User: The target is a glutamate ligase domain-containing protein from Paenibacillus, possibly just one domain: MTGYNDKHLVIGDMLELGDHEEEFHRVIGKNLDPDKINYIYTFGDLSYHIASEAIKRYPTGAVKTFKDKMGLANALNQAIKKNDVILLKASRGIQIDSIIPFLMK

The starting nanobody is: QVQLVESGGGSVQAGGSLRLSCAASGTISDIFIMGWFRQAPGKEREGVAALIIKDGSTYYADSVKGRFTVSLDNAKNTVYLQMNSLKPEDTALYYCAAIKYGEGVSIFNPDYAYWGQGTQVTVSA

Computed backbone of the complex, before any changes:
Amino acid sequence: MTGYNDKHLVIGDMLELGDHEEEFHRVIGKNLDPDKINYIYTFGDLSYHIASEAIKRYPTGAVKTFKDKMGLANALNQAIKKNDVILLKASRGIQIDSIIPFLMK
Amino acid sequence: QVQLVESGGGSVQAGGSLRLSCAASGTISDIFIMGWFRQAPGKEREGVAALIIKDGSTYYADSVKGRFTVSLDNAKNTVYLQMNSLKPEDTALYYCAAIKYGEGVSIFNPDYAYWGQGTQVTVSA
Repeated sequence: MTGYNDKHLVIGDMLELGDHEEEFHRVIGKNLDPDKINYIYTFGDLSYHIASEAIKRYPTGAVKTFKDKMGLANALNQAIKKNDVILLKASRGIQIDSIIPFLMK
Repeated sequence: QVQLVESGGGSVQAGGSLRLSCAASGTISDIFIMGWFRQAPGKEREGVAALIIKDGSTYYADSVKGRFTVSLDNAKNTVYLQMNSLKPEDTALYYCAAIKYGEGVSIFNPDYAYWGQGTQVTVSA
């Protein structure tokens, strides 16, 4: 079977010392390309700005926002198909990788 | 389990103003986006305005920019659409809609999970 590998980006807050930078997250969203990364999942208090910009170019249903890790993990389990790729990115303090044990069947 | 009830529709002459209300109830802490849509007879439903609940960011369709304002009253769990300088082409059934966290995000596409019944706005020349 010849199938497409879909790429799922799970992206959480990018934290810095001091005040948060909303514009930084918006710029990330503006640069996301649906031909290169097919699905966007944001987690956190800042990263939803990535979603608000990404939806300007992403098809309906391809961008989702989350405020809890179990909801995020459940959505990924329902969406991921064989040979899909999951990319995880967030500041270390977000511990986005803590969802990994809850992924897969 | 989000319920939306619109009110405030009516008839007005061109150049007039109306304020629509959308009261939300149920699991409202999970709402991420509230949107306003409209549908004129024989036309497709189109997005008009939207608001991200968390920070109050607003979005407007080009056809209403500068004339319509969307706002939120957290204490009443109510989103408003202030419509100024109304034109006959604004005549439509106006719907409030909501997206919760975990659902597909949309601003102006009508792929929202929760909808009110709509409130009629009629603008006479």

How does it sit?

Advisor: Numbering each chain sequentially, CDR3 runs along a target strand, its Gly102 and Val105 pairing backbones with target Thr65 and Val63. Binder Val105 and Ile107 rest against Ile55 on a target helix. Binder Phe32 and CDR2 surround target Tyr48, while binder Asp30 and Lys54 form salt bridges to target Lys67 and Asp45.

All structures and outcomes here are computational: a model's predictions, not an assay, settle each verdict.

User: What does M34V/I107P/D111N do?

Advisor: Predicted binding is greatly reduced. Binder Pro107 still meets target Ile55, but Asn111 loses aspartate's contact with target Thr60. Position 34 makes no lasting contact either way, and this mutant alone cannot apportion blame.

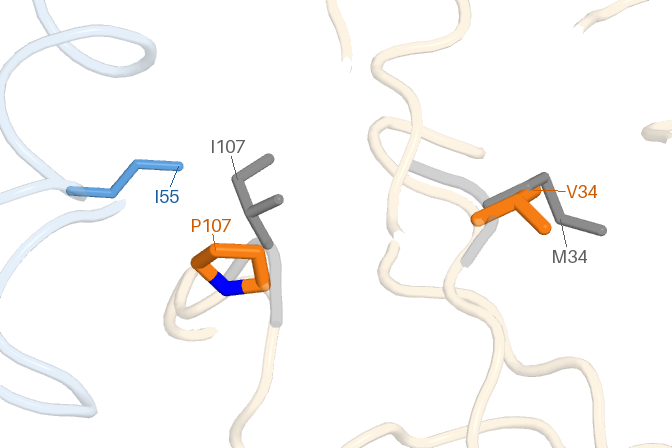
I107P and M34V with target Ile55, showing old side chains gray, new ones orange and target residues blue. Dashes in these pictures mark polar contacts in a single prediction; only those that persist from model to model count as bonds in the text.

User: And S106T?

Advisor: It is predicted to bind better and becomes the best design so far. Both side chains only graze target Ile55, so contacts offer no explanation; branched threonine may steady CDR3.

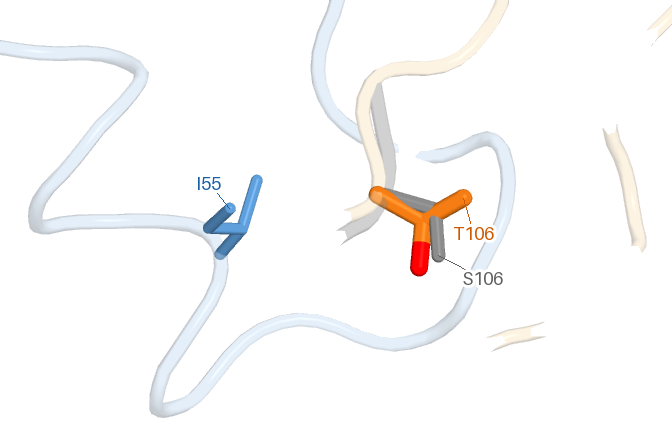
S106T beside target Ile55.

User: What about I107P alone?

Advisor: That is a large predicted loss. Contact with target Ile55 survives, but proline removes a backbone NH and restricts the chain, which may strain CDR3.

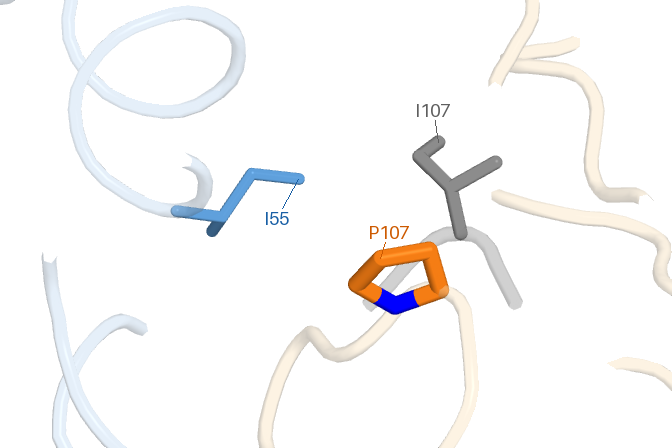
I107P beside target Ile55.

User: Y101F/G104L?

Advisor: This mutant is far less likely to bind, by the model, which cannot place it reliably. Binder Tyr101 originally lies along target Thr65, Phe66 and Lys67, while Gly104 skims the strand. The missing hydroxyl or added bulk could be responsible.

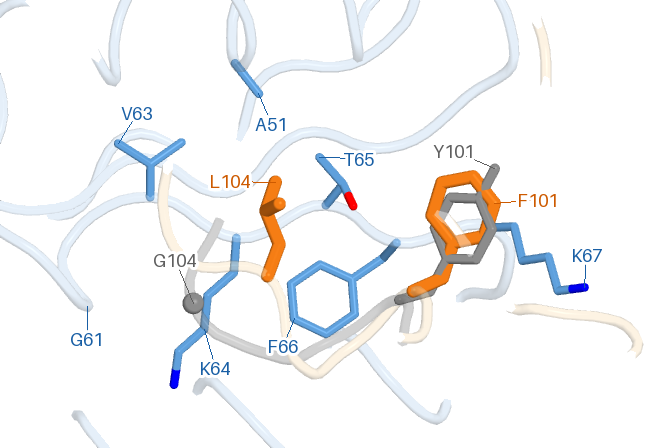
Y101F/G104L overlaid on the earlier pose, with target Gly61 and Val63 through Lys67.

User: How does I52T/E103W fare?

Advisor: It is predicted to bind much worse, with no dependable pose. Binder Ile52 only brushes target Tyr48 and Ser52 in the best design so far, and Glu103 brushes the strand, so lost contacts explain little.

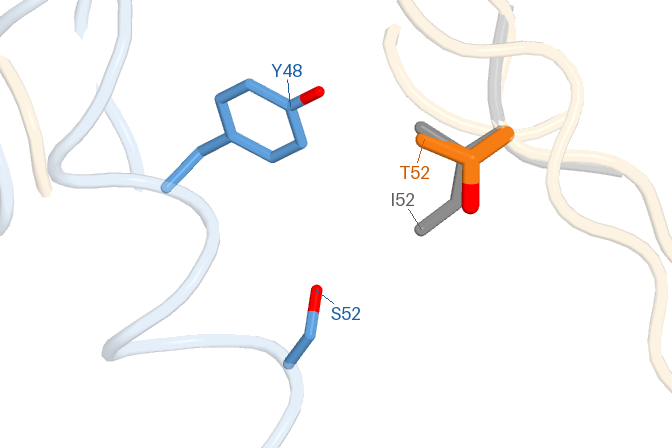
I52T overlaid on the earlier pose, with target Tyr48 and Ser52.

User: S29D/K54L/D55N?

Advisor: Predicted binding falls sharply, and placement becomes uncertain. Leucine cannot replace binder Lys54's salt bridge to target Asp45, a plausible cause. However, the other changes also alter residues that hydrogen-bond to target Lys67 and Tyr48.

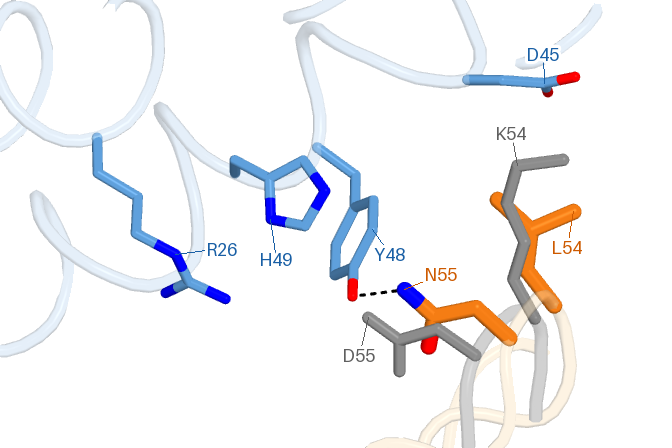
K54L and D55N near target Arg26, Asp45 and Tyr48.

User: And Y59W/G102S?

Advisor: The pair is predicted to be strongly deleterious, leaving no trustworthy pose. Binder Gly102 pairs with target Thr65, where a side chain may not fit, though tryptophan at 59 could also crowd target Ser52.

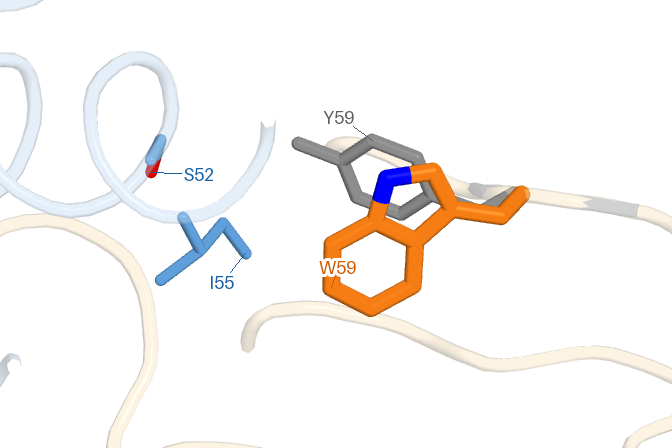
Y59W overlaid on the earlier pose, with target Ser52 and Ile55.

User: What happens with F32H/D55M/E103D?

Advisor: Predicted binding is reduced. Binder His32 and Asp103 keep their predecessors' contacts, but Met55 trades a hydrogen bond to target Tyr48 for packing against target Asp45 and His49. Binder Lys54 also leaves that tyrosine, so a loosened grip there may contribute.

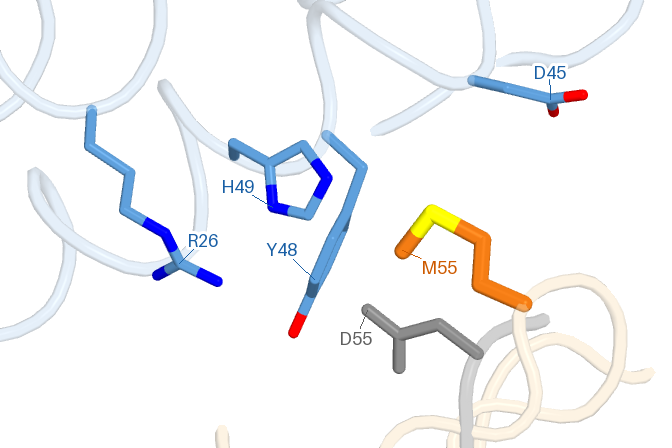
D55M among target Asp45, Tyr48 and His49.

User: M34V/V105L?

Advisor: This is a predicted gain, and both changes are kept. Binder Leu105 retains valine's contacts and also reaches target Thr65, perhaps filling the space between helix and strand better. Binder Asp55 gains a salt bridge to target Arg26. Val34 makes no lasting contact but could help indirectly.

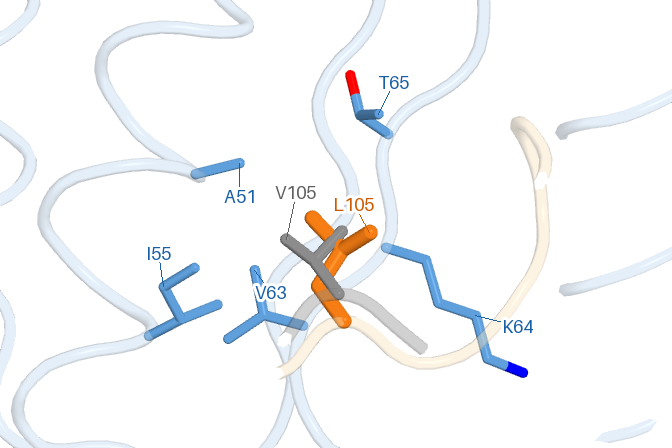
V105L among target Ile55, Val63 and Thr65.

User: S29E/S57I/L105F?

Advisor: The model makes binding much less likely. Binder Phe105 shifts from target Lys64 and Thr65 toward Ala51 and Ser52 on the helix, suggesting the ring fits poorly. Binder Glu29 keeps its backbone bond and Ile57 makes little contact, while the salt bridge to target Arg26 disappears.

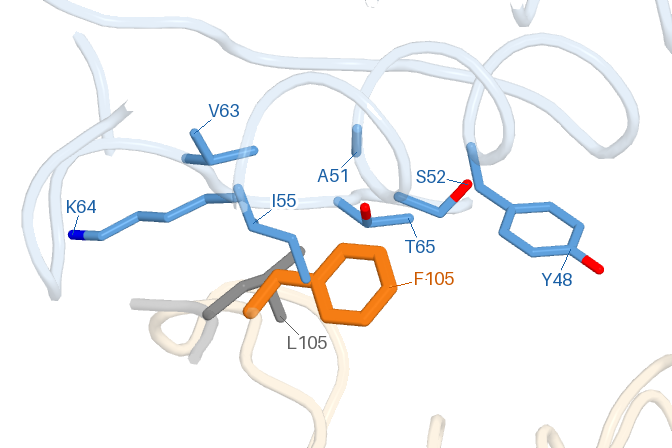
L105F near target Ala51, Ser52 and Ile55.

User: What about L105Q?

Advisor: Predicted binding is greatly reduced. Glutamine keeps the backbone pairing and adds a hydrogen bond to target Thr65, but abandons target Ile55. The polar bond apparently cannot repay the lost hydrophobic packing.

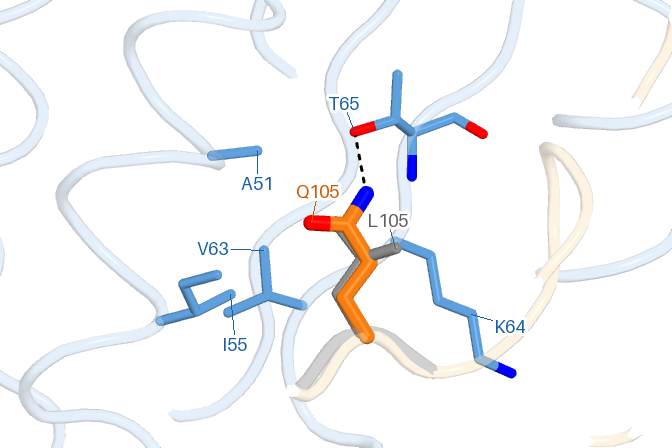
L105Q with target Ile55, Val63 and Thr65.

User: And Y101F by itself?

Advisor: It is predicted to bind worse. The ring still lies along target Thr65, Phe66 and Lys67. Tyrosine's hydroxyl seems to matter, though the contacts do not show why.

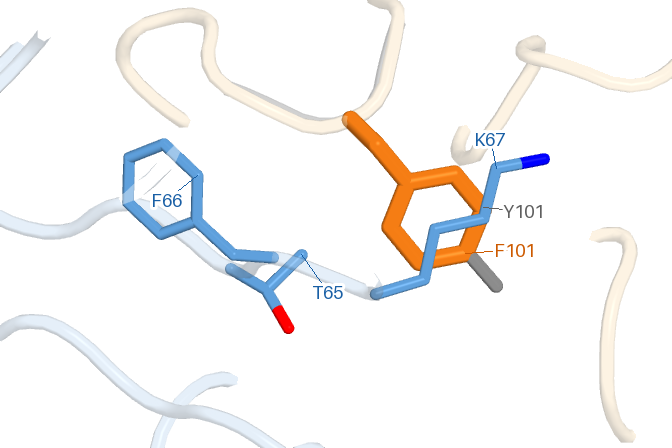
Y101F against target Thr65, Phe66 and Lys67.

User: I33L/S57T/G104P?

Advisor: Predicted binding is improved, making this the best design so far. Binder Thr57 hydrogen-bonds to target Arg26, which serine hardly reached. Binder Pro104 settles against target Gly61 and Lys64, possibly stiffening CDR3 in a useful shape. Leu33 has no lasting contact, and no single change can be credited.

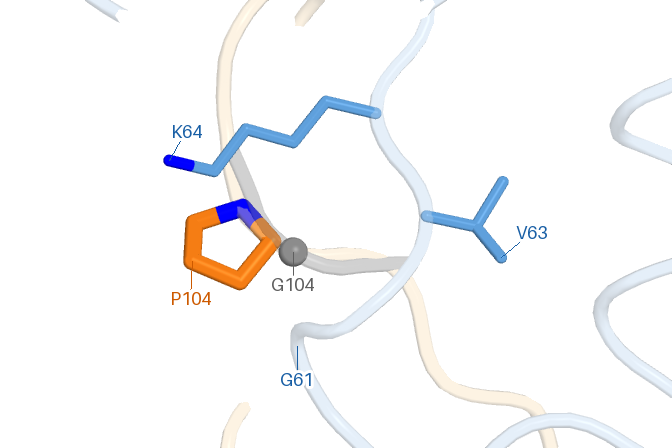
G104P beside target Gly61 and Lys64.

User: Y101L/L105M/N109M?

Advisor: A large predicted loss follows, without a reliable pose. The changes replace the binder's ring beside target Phe66, its leucine against target Ile55 and its asparagine on target Thr60; any could contribute.

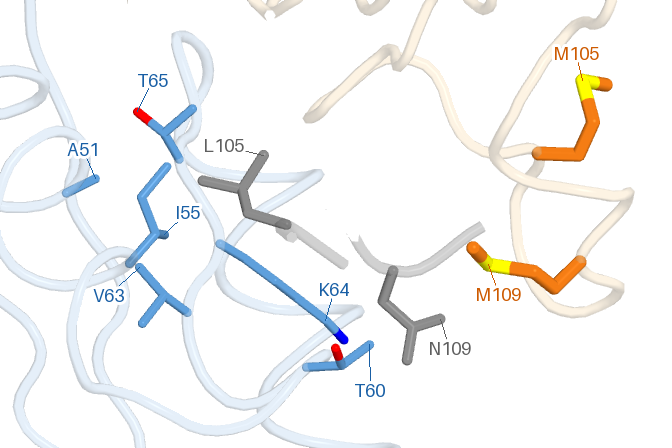
L105M and N109M overlaid on the earlier pose, with target Ile55, Thr60 and Val63.

User: How about L105T/I107P?

Advisor: This mutant is less likely to bind, by the model. Binder Thr105 keeps target Ile55 and the backbone bond to Val63, but stops packing against the strand, probably being too short. Binder Pro107 loses target Lys56, and Thr106 leaves target Thr60.

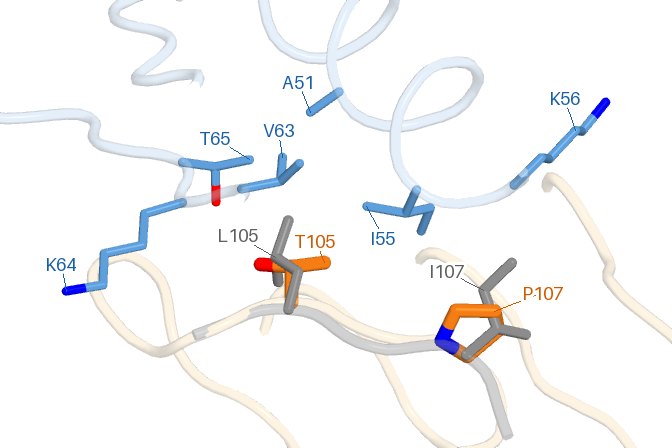
L105T/I107P with target Ile55, Lys56 and Val63.

User: I107L?

Advisor: The change is predicted to be neutral and is not kept. Leucine covers target Ile55 and Lys56 as isoleucine does, suggesting either hydrophobic shape serves.

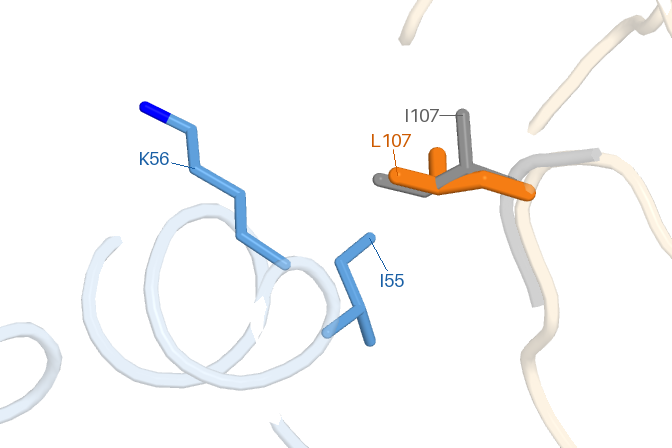
I107L against target Ile55 and Lys56.

User: Y101V/L105S?

Advisor: It is predicted to bind far worse, and its position is unresolved. Both side chains shrink, presumably stripping packing from target Ile55 and the stretch from Val63 to Lys67.

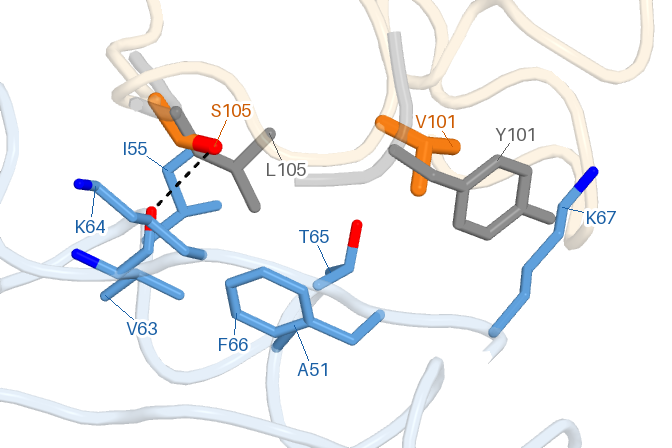
Y101V/L105S with target Ile55 and Val63 through Lys67.

User: And N109S?

Advisor: Predicted binding is essentially unchanged, so asparagine stays. Serine also rests on target Thr60, suggesting either small polar residue suffices.

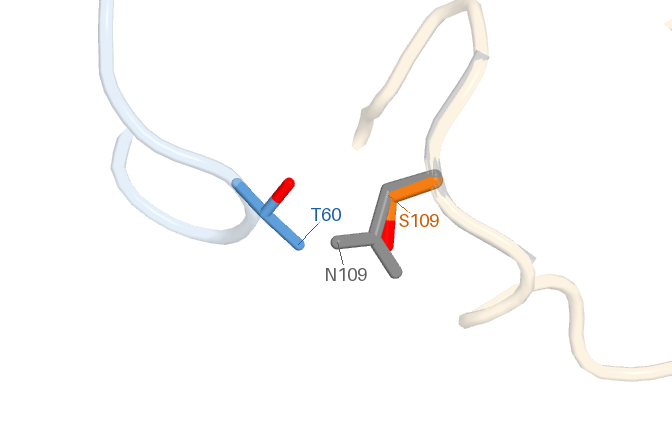
N109S beside target Thr60.

User: Which design is best overall, and what does this target want?

Advisor: The best carries I33L/M34V/S57T/G104P/V105L/S106T and is predicted to bind far better than the start: QVQLVESGGGSVQAGGSLRLSCAASGTISDIFLVGWFRQAPGKEREGVAALIIKDGTTYYADSVKGRFTVSLDNAKNTVYLQMNSLKPEDTALYYCAAIKYGEPLTIFNPDYAYWGQGTQVTVSA

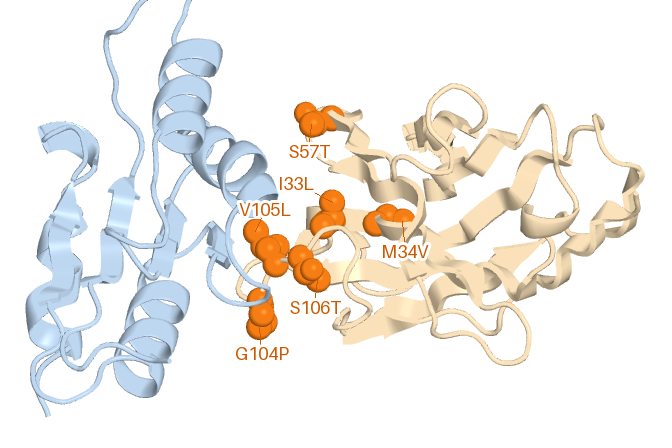
The final complex, with the target pale blue, the binder pale orange and changed side chains as orange spheres.

The predictions favor a CDR3 that pairs backbones with target Val63 and Thr65, supported by hydrophobic packing on target Ile55. On the binder, that means leucine at 105, isoleucine or leucine at 107, tyrosine at 101 and threonine at 106, with a small polar residue at 109. Gly102 and Pro104 belong to the favored loop, though neither is tested alone.

Around target Tyr48, the favored design keeps binder Phe32 and Asp55. It also matches charges and polar groups: binder Asp30 with target Lys67, Lys54 with target Asp45, and Asp55 and Thr57 with target Arg26.

The predictions argue most clearly against proline at binder position 107, glutamine at 105 and removing Tyr101's hydroxyl. Aromatic or small polar residues at 105, and removing the charges at 54 and 55, also look unfavorable, though only in combination with other changes.